Reshaping a nanobody against a bacterial antitoxin protein

The target is a bacterial antitoxin Xre/MbcA/ParS-like toxin-binding domain-containing protein.

Target sequence: MINNAISDSLINNFLGLFTDTGEVKIEETRNFLSLSKVELASAFGLSQDQIREERMAAKTKERFAELATALEYVAETFDGDKTKTSFWLNTPNPNFGGATPKSLIIKGRYQKLLKFILAAKQGY

Starting nanobody, numbered sequentially along the chain: QVQLQESGGGLVQAGGSLRLSCAASGSTLSDSAMGWYRQAPGKEREFVATISNPDSIEYADSVKGRFTISRDNAKNTVYLQMNSLKPEDTAVYYCAVGDLSGSSPLGLTVYWGQGTQVTVSS

Co-folded model of the target and the binder:
């Protein structure tokens, strides 16, 4: 289990989106989502230069950690099943007006997705 | 129960085309996502494409511009048109249907077909 900065809580790291010390792995997160670098940068309102790990601001790293945390929580719900997690992200969802969770990420709405996942894990 | 039957796989030379079909039967599927995943030997099953309606289509980056997913709701059938095939496209292709049923907001049941082999020779 890995402590993360968003909730100061442990995550299971089923998707491997965090290092052993709790730092987000941005390239692994992008690859899991099947996004190009252009798409990921655009989704966060950033240039491609701003998403390079050696130049990334601390606030930007925190935003990516929030996204990765949401993805790890979905994977936890599916007992670490990466394929089910991927399918859920690409399945239209009535809670999002028929949009897919991945489309919310692409549109820069990852915090809406995180809020939904946290509420779902707490049982409403 | 949902049952899925894939067809259209086979052997094709690089640069060629194949069209996969997946007929679904069982419960009402009109609001479900349908999609394609693939698994090469020794690799994890990976996402290829999904469709829920004509304006909700997603592709894996590796197939964008070469593969096209479509569906015929009257026949409960999803198609995958695969053009400009490469040897790295060789895999078993699985049809999938996602159902957002269950007791929790994150509930998902995925139904899988038996798979159809696609082999792309160089």
């Amino acid at each position: 289990m890995i402590n993360n900065a968003i909730s100061d809580s442990l995550i299971n790291n089923f998707l491997g989106l965090f290092t052993d010390t709790g730092e987000v792995k941005i390239e692994e997160t992008r690859n899991f989502l099947s996004l190009s670098k252009v798409e990921l940068a655009s989704a966060f309102g950033l240039s491609q230069d701003q998403i390079r790990e050696e130049r990334m601001a601390a606030k930007t790293k925190e935003r990516f950690a929030e996204l990765a945390t949401a993805l790890e929580y979905v994977a936890e719900t599916f007992d670490g099943d990466k394929t089910k997690t991927s399918f859920w992200l690409n399945t239209p969802n009535p809670n999002f007006g028929g949009a897919t969770p991945k489309s919310l990420i692409i549109k820069g709405r990852y915090q809406k997705l995180l809020k939904f996942i946290l509420a779902a894990k707490q049982g409403y | 129960q949902v049952q899925l039957q894939e067809s259209g796989g086979g052997l094709v030379q690089a640069g060629g085309s194949l069209r996969l079909s997946c007929a679904a039967s069982g419960s009402t599927l009109s609001d479900s996502a349908m999609g394609w995943y693939r698994q090469a030997p020794g690799k994890e099953r990976e996402f290829v494409a999904t469709i829920s309606n004509p304006d909700s289509i997603e592709y894996a980056d590796s197939v964008k511009g070469r593969f096209t997913i479509s569906r015929d709701n009257a026949k409960n059938t999803v198609y995958l048109q695969m053009n400009s095939l490469k040897p790295e496209d060789t895999a078993v292709y699985y049809c999938a249907v996602g159902d957002l049923s269950g007791s929790s907001p994150l509930g998902l049941t995925v139904y899988w077909g038996q798979g159809t082999q696609v082999t792309v020779s160089s």

Nothing here was measured in an assay: every structure and every effect on binding is a model's prediction.

Does Ser52→His/Val97→Leu/Gly98→Arg/Pro105→Met compromise binding relative to the starting nanobody, our template? Yes, it is predicted to. In the template, binder Pro105 rests against target Phe116, Ala120 and Tyr124, Ser52 meets target Pro92, and Val97 and Gly98 graze target Phe87. The variant cannot be placed reliably on the target, so no single mutation can be blamed. We keep the template until something beats it.

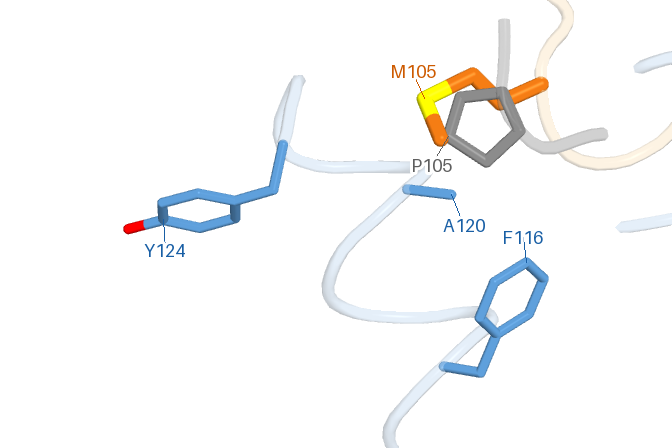
Pro105→Met beside target Phe116, Ala120 and Tyr124, with the old side chain gray, the new one orange and target residues blue. Here and below, any dashes link polar atoms that lie close in one sampled model; the text goes by what most predictions agree on, which may be fewer bonds.

Does binding get worse or better with Ser56→Glu/Gly98→Arg/Leu106→Ser? Worse, the model suggests. Binder Ser56 and Gly98 hardly reach the target, but Leu106 in CDR3 nestles among target Thr77, Trp88, Phe116 and Ala120. A small polar serine would plausibly leave that greasy patch uncovered, though this round yields no dependable structure and does not separate its mutations.

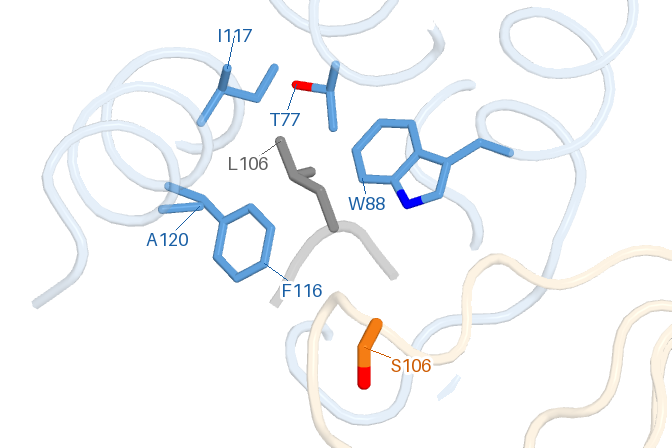
Leu106→Ser, laid onto the template's pose, with target Thr77, Trp88, Phe116, Ile117 and Ala120.

What is the impact of Ala33→Gly on binding strength? Predicted strength is about the same. Binder Ala33 in CDR1 leans on target Thr91, whereas glycine only brushes target Phe87 and Thr91. The methyl group seems dispensable, but with nothing gained, the template keeps alanine.

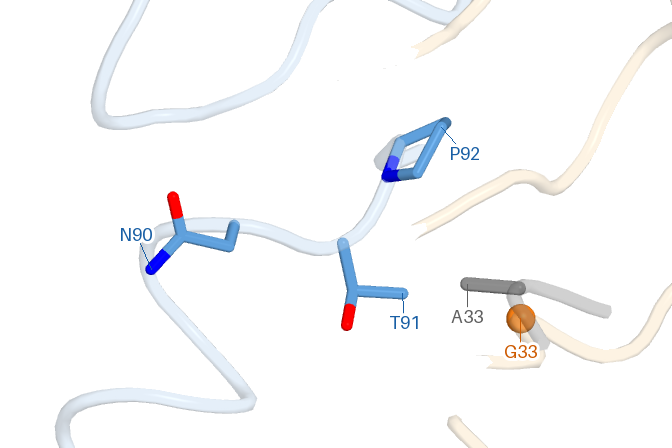
Ala33→Gly next to target Asn90, Thr91 and Pro92.

What verdict would you give Glu58→Gln/Pro105→Val/Leu108→Pro? Unfavourable; modelled binding goes down. Binder Glu58 only skims the target, but Pro105 covers the patch around target Phe116, and Leu108 in CDR3 lies against target Phe78, Phe87 and Trp88. Proline at 108 could shorten that reach and distort the loop, although the variant has no trustworthy pose to confirm it.

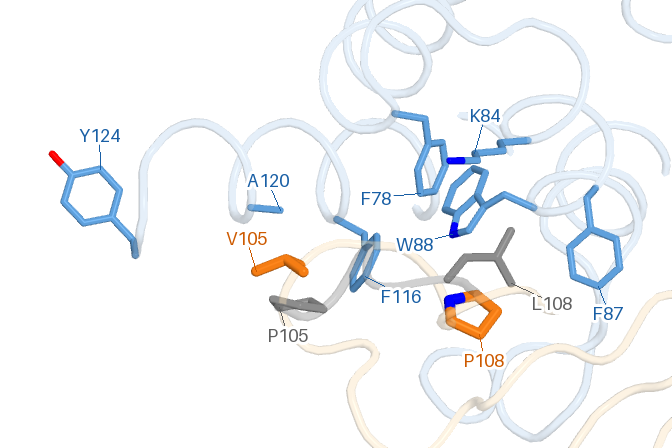
Leu108→Pro and Pro105→Val with target Phe78, Phe87, Trp88, Phe116 and Tyr124.

Does Thr50→Ser/Ser52→Ala/Val97→Pro/Leu108→Tyr compromise binding? Yes, computed binding suffers. In the template, Thr50 in CDR2 sits against target Asn90 and hydrogen-bonds to its backbone. Trimming that side chain, constraining the base of CDR3 with proline, or crowding the target's aromatic rings with tyrosine could each hurt. The variant's placement is too uncertain to say which does.

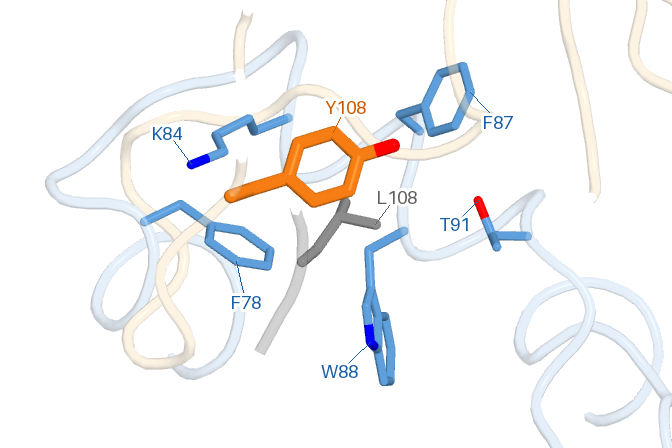
Leu108→Tyr, laid onto the template's pose, among target Phe78, Lys84, Phe87, Trp88 and Thr91.

Can you tell whether binding gets worse or better with Thr50→Gln/Ser56→Gln/Leu108→Met? Far better, by prediction. Binder Gln50 hydrogen-bonds to target Asn90, and Gln56 reaches a hydrogen bond with target Thr100, where serine merely grazed target Gly98. Met108 keeps leucine's aromatic partners and adds target Lys84 and Thr91, perhaps because an unbranched, flexible chain follows this surface well.

Elsewhere, binder Glu58 gains a salt bridge to target Lys102, while binder Glu44 loses its bridge to target Lys82 and Tyr37 its hydrogen bond to the target's Phe87 backbone. The credit belongs to the mutations as a set, and all three enter the template.

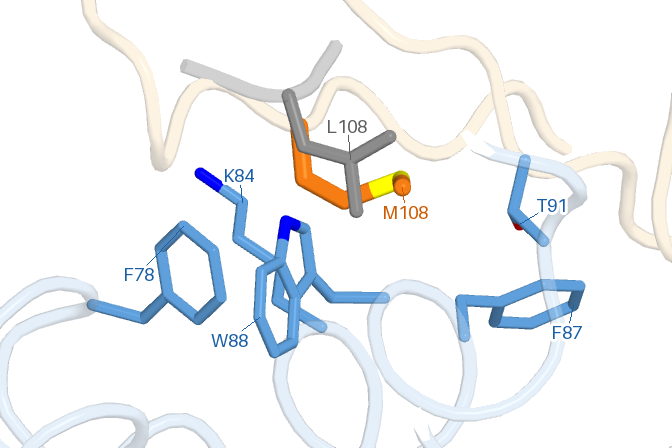
Leu108→Met among target Phe78, Lys84, Phe87, Trp88 and Thr91.

How does Leu100→Phe affect binding strength? Predicted strength decreases sharply. Binder Leu100 in CDR3 lies on Thr91 and Asn93 of a target loop, and with phenylalanine the model finds no convincing arrangement. The rigid ring may not fit with this template's neighbouring residues and orientation.

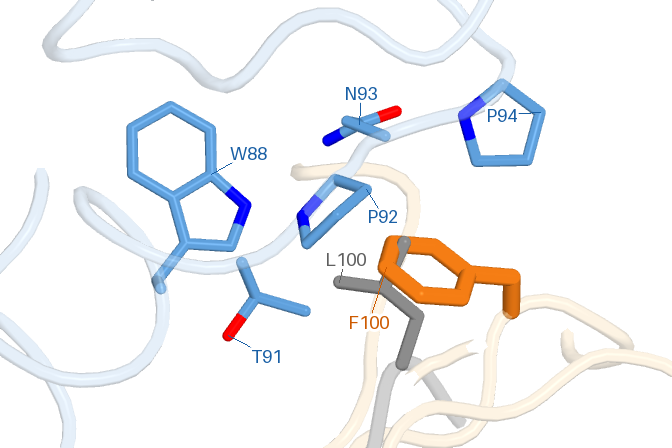
Leu100→Phe facing target Trp88, Thr91, Pro92, Asn93 and Pro94.

What is your verdict on Glu58→Asn? Unfavourable; computed binding goes down. Binder Glu58 in CDR2 touches target Ser34 and pairs with target Lys102, while the shorter, neutral asparagine finds no lasting partner. The nanobody shifts, and although its Gln50 gains hydrogen bonds, its Gln56 loses the one to target Thr100. In this template, the salt bridge probably helps hold CDR2 in place.

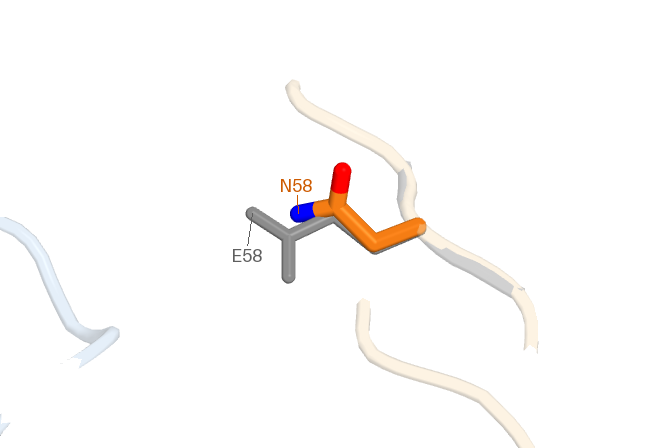
Glu58→Asn, with the old binder laid onto the new pose and no target residue near enough to draw.

Does Ala33→Gly/Gln50→Thr/Ser52→Leu/Leu100→Phe compromise binding relative to the template? No, it is a predicted improvement. Binder Leu52 covers target Pro92 and Pro94, where serine only brushed target Asn90, and Phe100 adds target Pro94 to leucine's contacts. Proline rings make good partners for such nonpolar side chains. The restored binder Thr50 bonds to the target's Asn90 backbone, while Gly33 makes only faint contact.

The nanobody also shifts, gaining hydrogen bonds from its Tyr37 to target Ser86 and giving up the Gln56 hydrogen bond and Glu58 salt bridge. Phenylalanine alone was harmful, so its companions presumably help accommodate it. All four mutations carry forward.

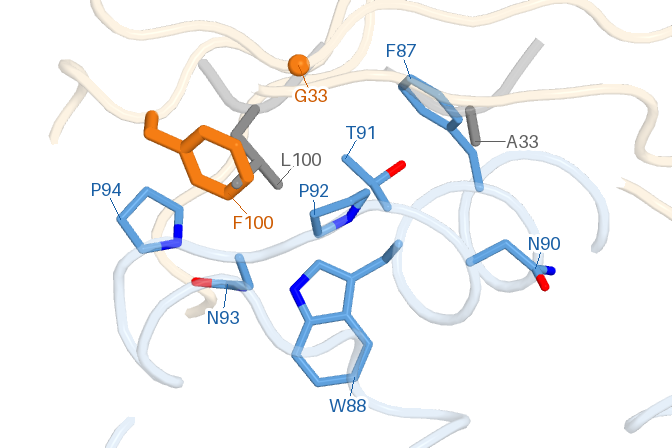
Leu100→Phe and Ala33→Gly with target Phe87, Trp88 and Asn90 through Pro94.

Would you expect worse or better binding with Phe100→Trp? Far worse, according to the model. Tryptophan keeps target Asn93 and Pro94 but loses Thr91, and binder Leu106 parts from target Phe78. The larger ring may sit poorly against this loop, though these modest changes do not fully explain so large a drop.

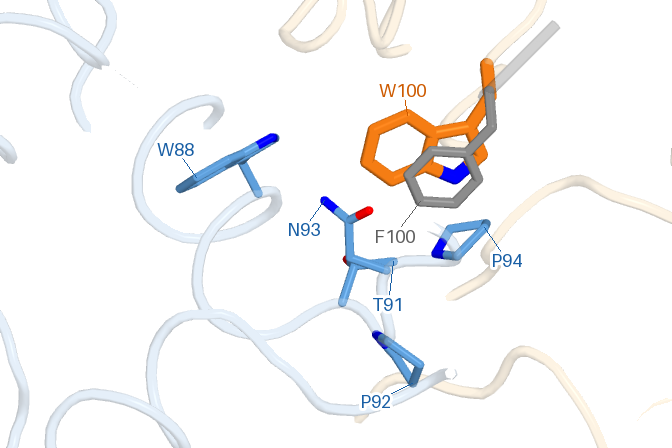
Phe100→Trp beside target Trp88 and Thr91 through Pro94.

What does Ala96→Phe/Gly98→Lys/Val110→Trp do to binding strength? It is predicted to fall steeply. Binder Ala96 rests on target Phe87, Gly98 grazes the same ring, and Val110 meets target Phe78, Lys84 and Phe87. Every replacement is much larger, so crowding around that ring is a reasonable guess, but no reliable complex emerges to show it.

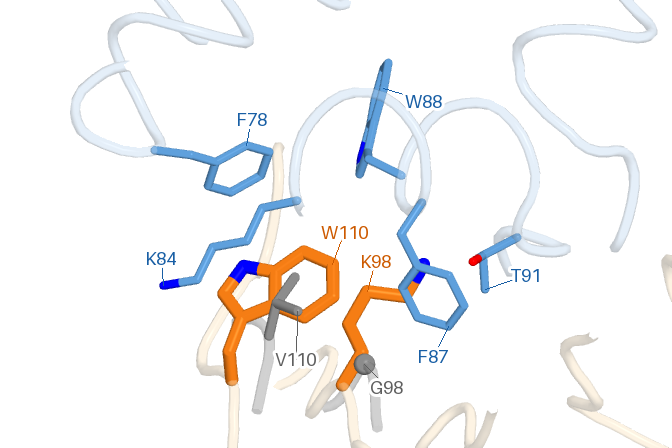
Val110→Trp and Gly98→Lys near target Phe78, Lys84, Phe87 and Trp88.

How would you judge Thr50→Leu/Pro105→Tyr/Met108→Tyr? Very unfavourable; modelled binding goes far down. In the template, Thr50 bonds to the target's Asn90 backbone, Pro105 touches target Thr77, and Met108 lies on target Phe87, Trp88 and Thr91. Leucine has no hydroxyl for that bond, and the tyrosines may be too bulky. Without a credible pose, these remain inferences.

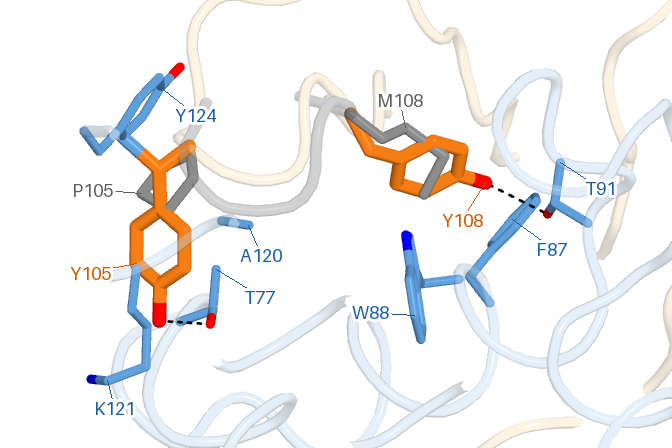
Met108→Tyr and Pro105→Tyr with target Thr77, Phe87, Trp88, Thr91 and Ala120.

Does Leu52→Phe/Gly98→Arg/Pro105→Leu/Val110→Leu compromise binding? Yes, severely, in the prediction. Binder Leu52 on the target's loop prolines and Val110 beside target Phe87 both grow, and the model cannot settle on a placement. Every round with a long, positive residue at binder position 98 has lost ground, which hints at little room there, although that change never comes alone.

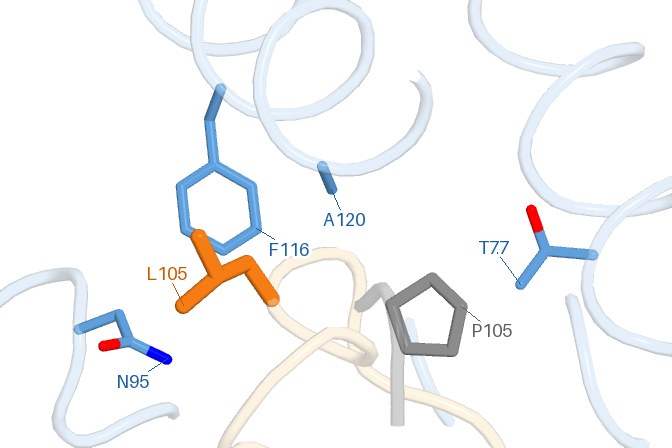
Pro105→Leu, laid onto the template's pose, with target Thr77, Asn95, Phe116 and Ala120.

Does binding get worse or better with Glu58→Asn on the present template? Better, the model suggests. Binder Glu58 now has no salt bridge to lose and simply touches target Thr100. Asparagine keeps that contact, and its amide adds a hydrogen bond to the target's Asn90 backbone, though binder Trp112 leaves target Lys84. The same mutation hurt earlier, so its value apparently depends on how the nanobody sits. Asn58 joins the template.

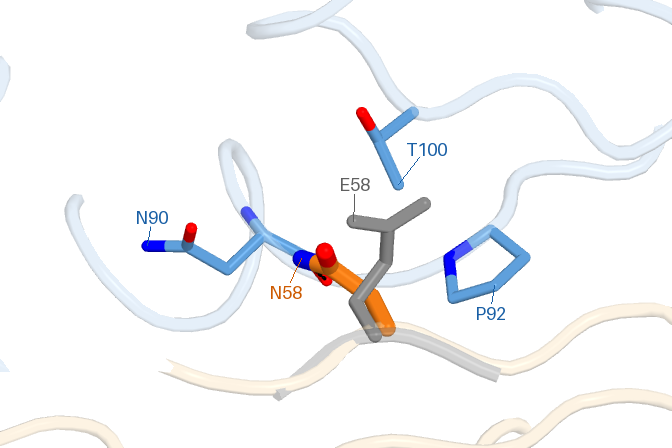
Glu58→Asn beside target Asn90, Pro92 and Thr100.

What is the impact of Asp31→Arg/Asn58→Glu/Phe100→Gly/Val110→Ala? Computed binding strength decreases greatly. Binder Asp31 only skims target Pro94, but the other mutations remove the amide bonded to target Asn90, the ring lying on the target loop, and much of the side chain beside target Phe78. These losses may add up, though the variant's own contacts cannot be established.

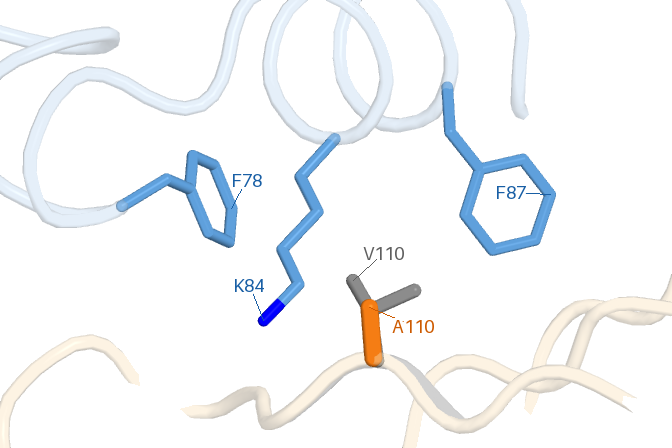
Val110→Ala, laid onto the template's pose, with target Phe78, Lys84 and Phe87.

What verdict would you give Leu52→Pro? Strongly unfavourable; predicted binding drops a long way. Proline still touches target Pro92 but no longer reaches Pro94. Binder Thr50 also loses target Thr91, Asn58 loses target Thr100, and Tyr37 loses a hydrogen bond to target Ser86. Proline's constrained backbone may unsettle CDR2 and spread the damage.

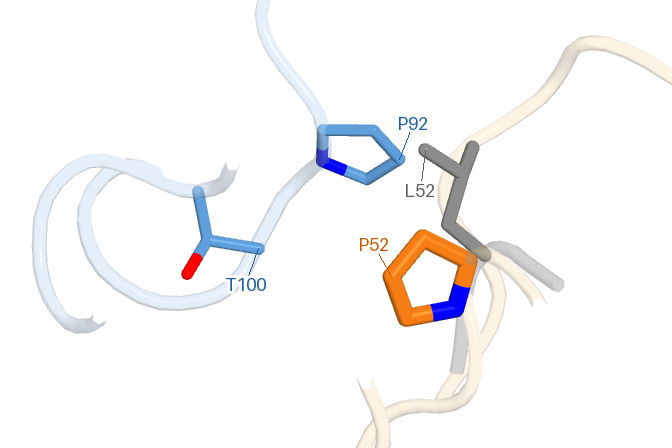
Leu52→Pro, with the old binder laid onto the new pose, near target Pro92 and Thr100.

Does Ser103→Thr/Leu106→Phe/Val110→Ala compromise binding? Yes, it is expected to. Binder position 103 has no stable contact either way. Phe106 trades target Ala120 for Val74 and adds a backbone hydrogen bond with target Trp88, while Ala110 keeps target Phe87 but loses Phe78 and Lys84. Lost packing at 110 may outweigh any gain at 106, but neither is tested alone.

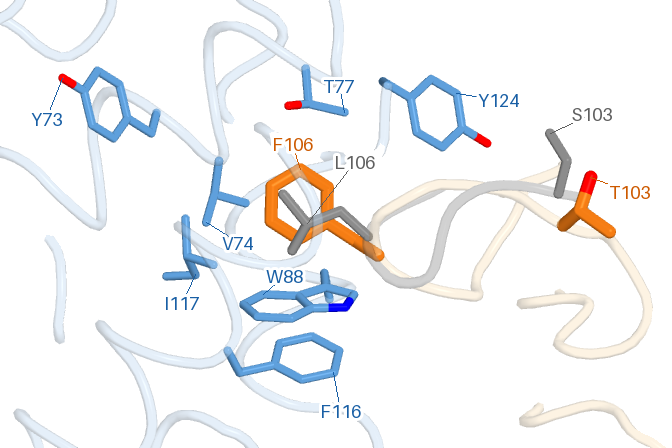
Leu106→Phe and Ser103→Thr with target Val74, Thr77, Trp88, Phe116 and Ile117.

Is binding worse or better with Asn58→Lys? Worse, by prediction. Lysine still lies against target Thr100 but lacks asparagine's hydrogen bond to the target's Asn90 backbone. Glutamate lacked it in this pose too, which suggests that the short amide has the reach and geometry this spot needs.

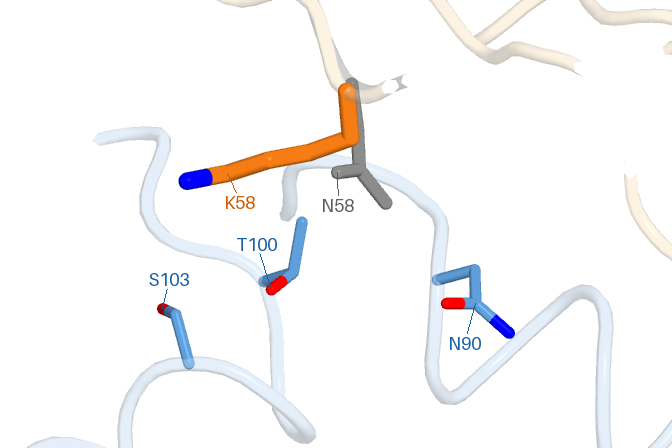
Asn58→Lys beside target Asn90, Thr100 and Ser103.

The best design is therefore the template that emerges from the second Glu58→Asn round. It carries Ala33→Gly/Ser52→Leu/Ser56→Gln/Glu58→Asn/Leu100→Phe/Leu108→Met, and it is predicted to bind far better than the starting nanobody, with a confidently modelled interface.

Final sequence: QVQLQESGGGLVQAGGSLRLSCAASGSTLSDSGMGWYRQAPGKEREFVATILNPDQINYADSVKGRFTISRDNAKNTVYLQMNSLKPEDTAVYYCAVGDFSGSSPLGMTVYWGQGTQVTVSS

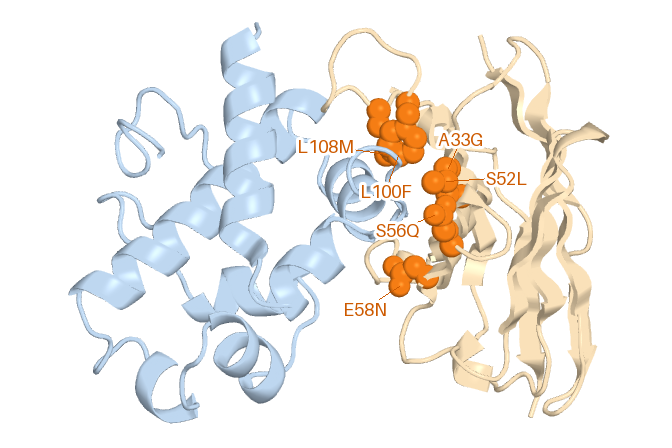
The whole final complex, with the target pale blue, the binder pale orange and side chains that differ from the start as orange spheres.

So what does this target want from a binder? The predictions favor a hydrophobic CDR3 spread over its helices. Binder Leu106 sits among target Thr77, Trp88, Phe116, Ile117 and Ala120, with Pro105 alongside. A flexible Met108 covers target Phe87 and Trp88, Val110 meets target Phe78, Lys84 and Phe87, and binder positions 96 and 98 stay small. From the framework, Tyr37 adds hydrogen bonds to target Ser86 and the Phe87 backbone.

On the target loop from Thr91 to Pro94, the predictions favor nonpolar side chains of matched size, binder Leu52 and Phe100, which arrive together with Gly33 and the restored Thr50. Beside them, the short polar side chains of binder Thr50 and Asn58 hydrogen-bond to the target's Asn90 backbone.

The clearest things to avoid in the binder are proline at 52, tryptophan at 100 and lysine at 58, each predicted to weaken binding on its own. Bulk or positive charge near target Phe87, tyrosine or proline at binder 108, and smaller residues at binder 106 or 110 also look unfavourable, though only in combinations. The preferences for Phe100 and Asn58 depend on their surroundings, so a mutation that loses on one template can deserve another try once the pose has moved.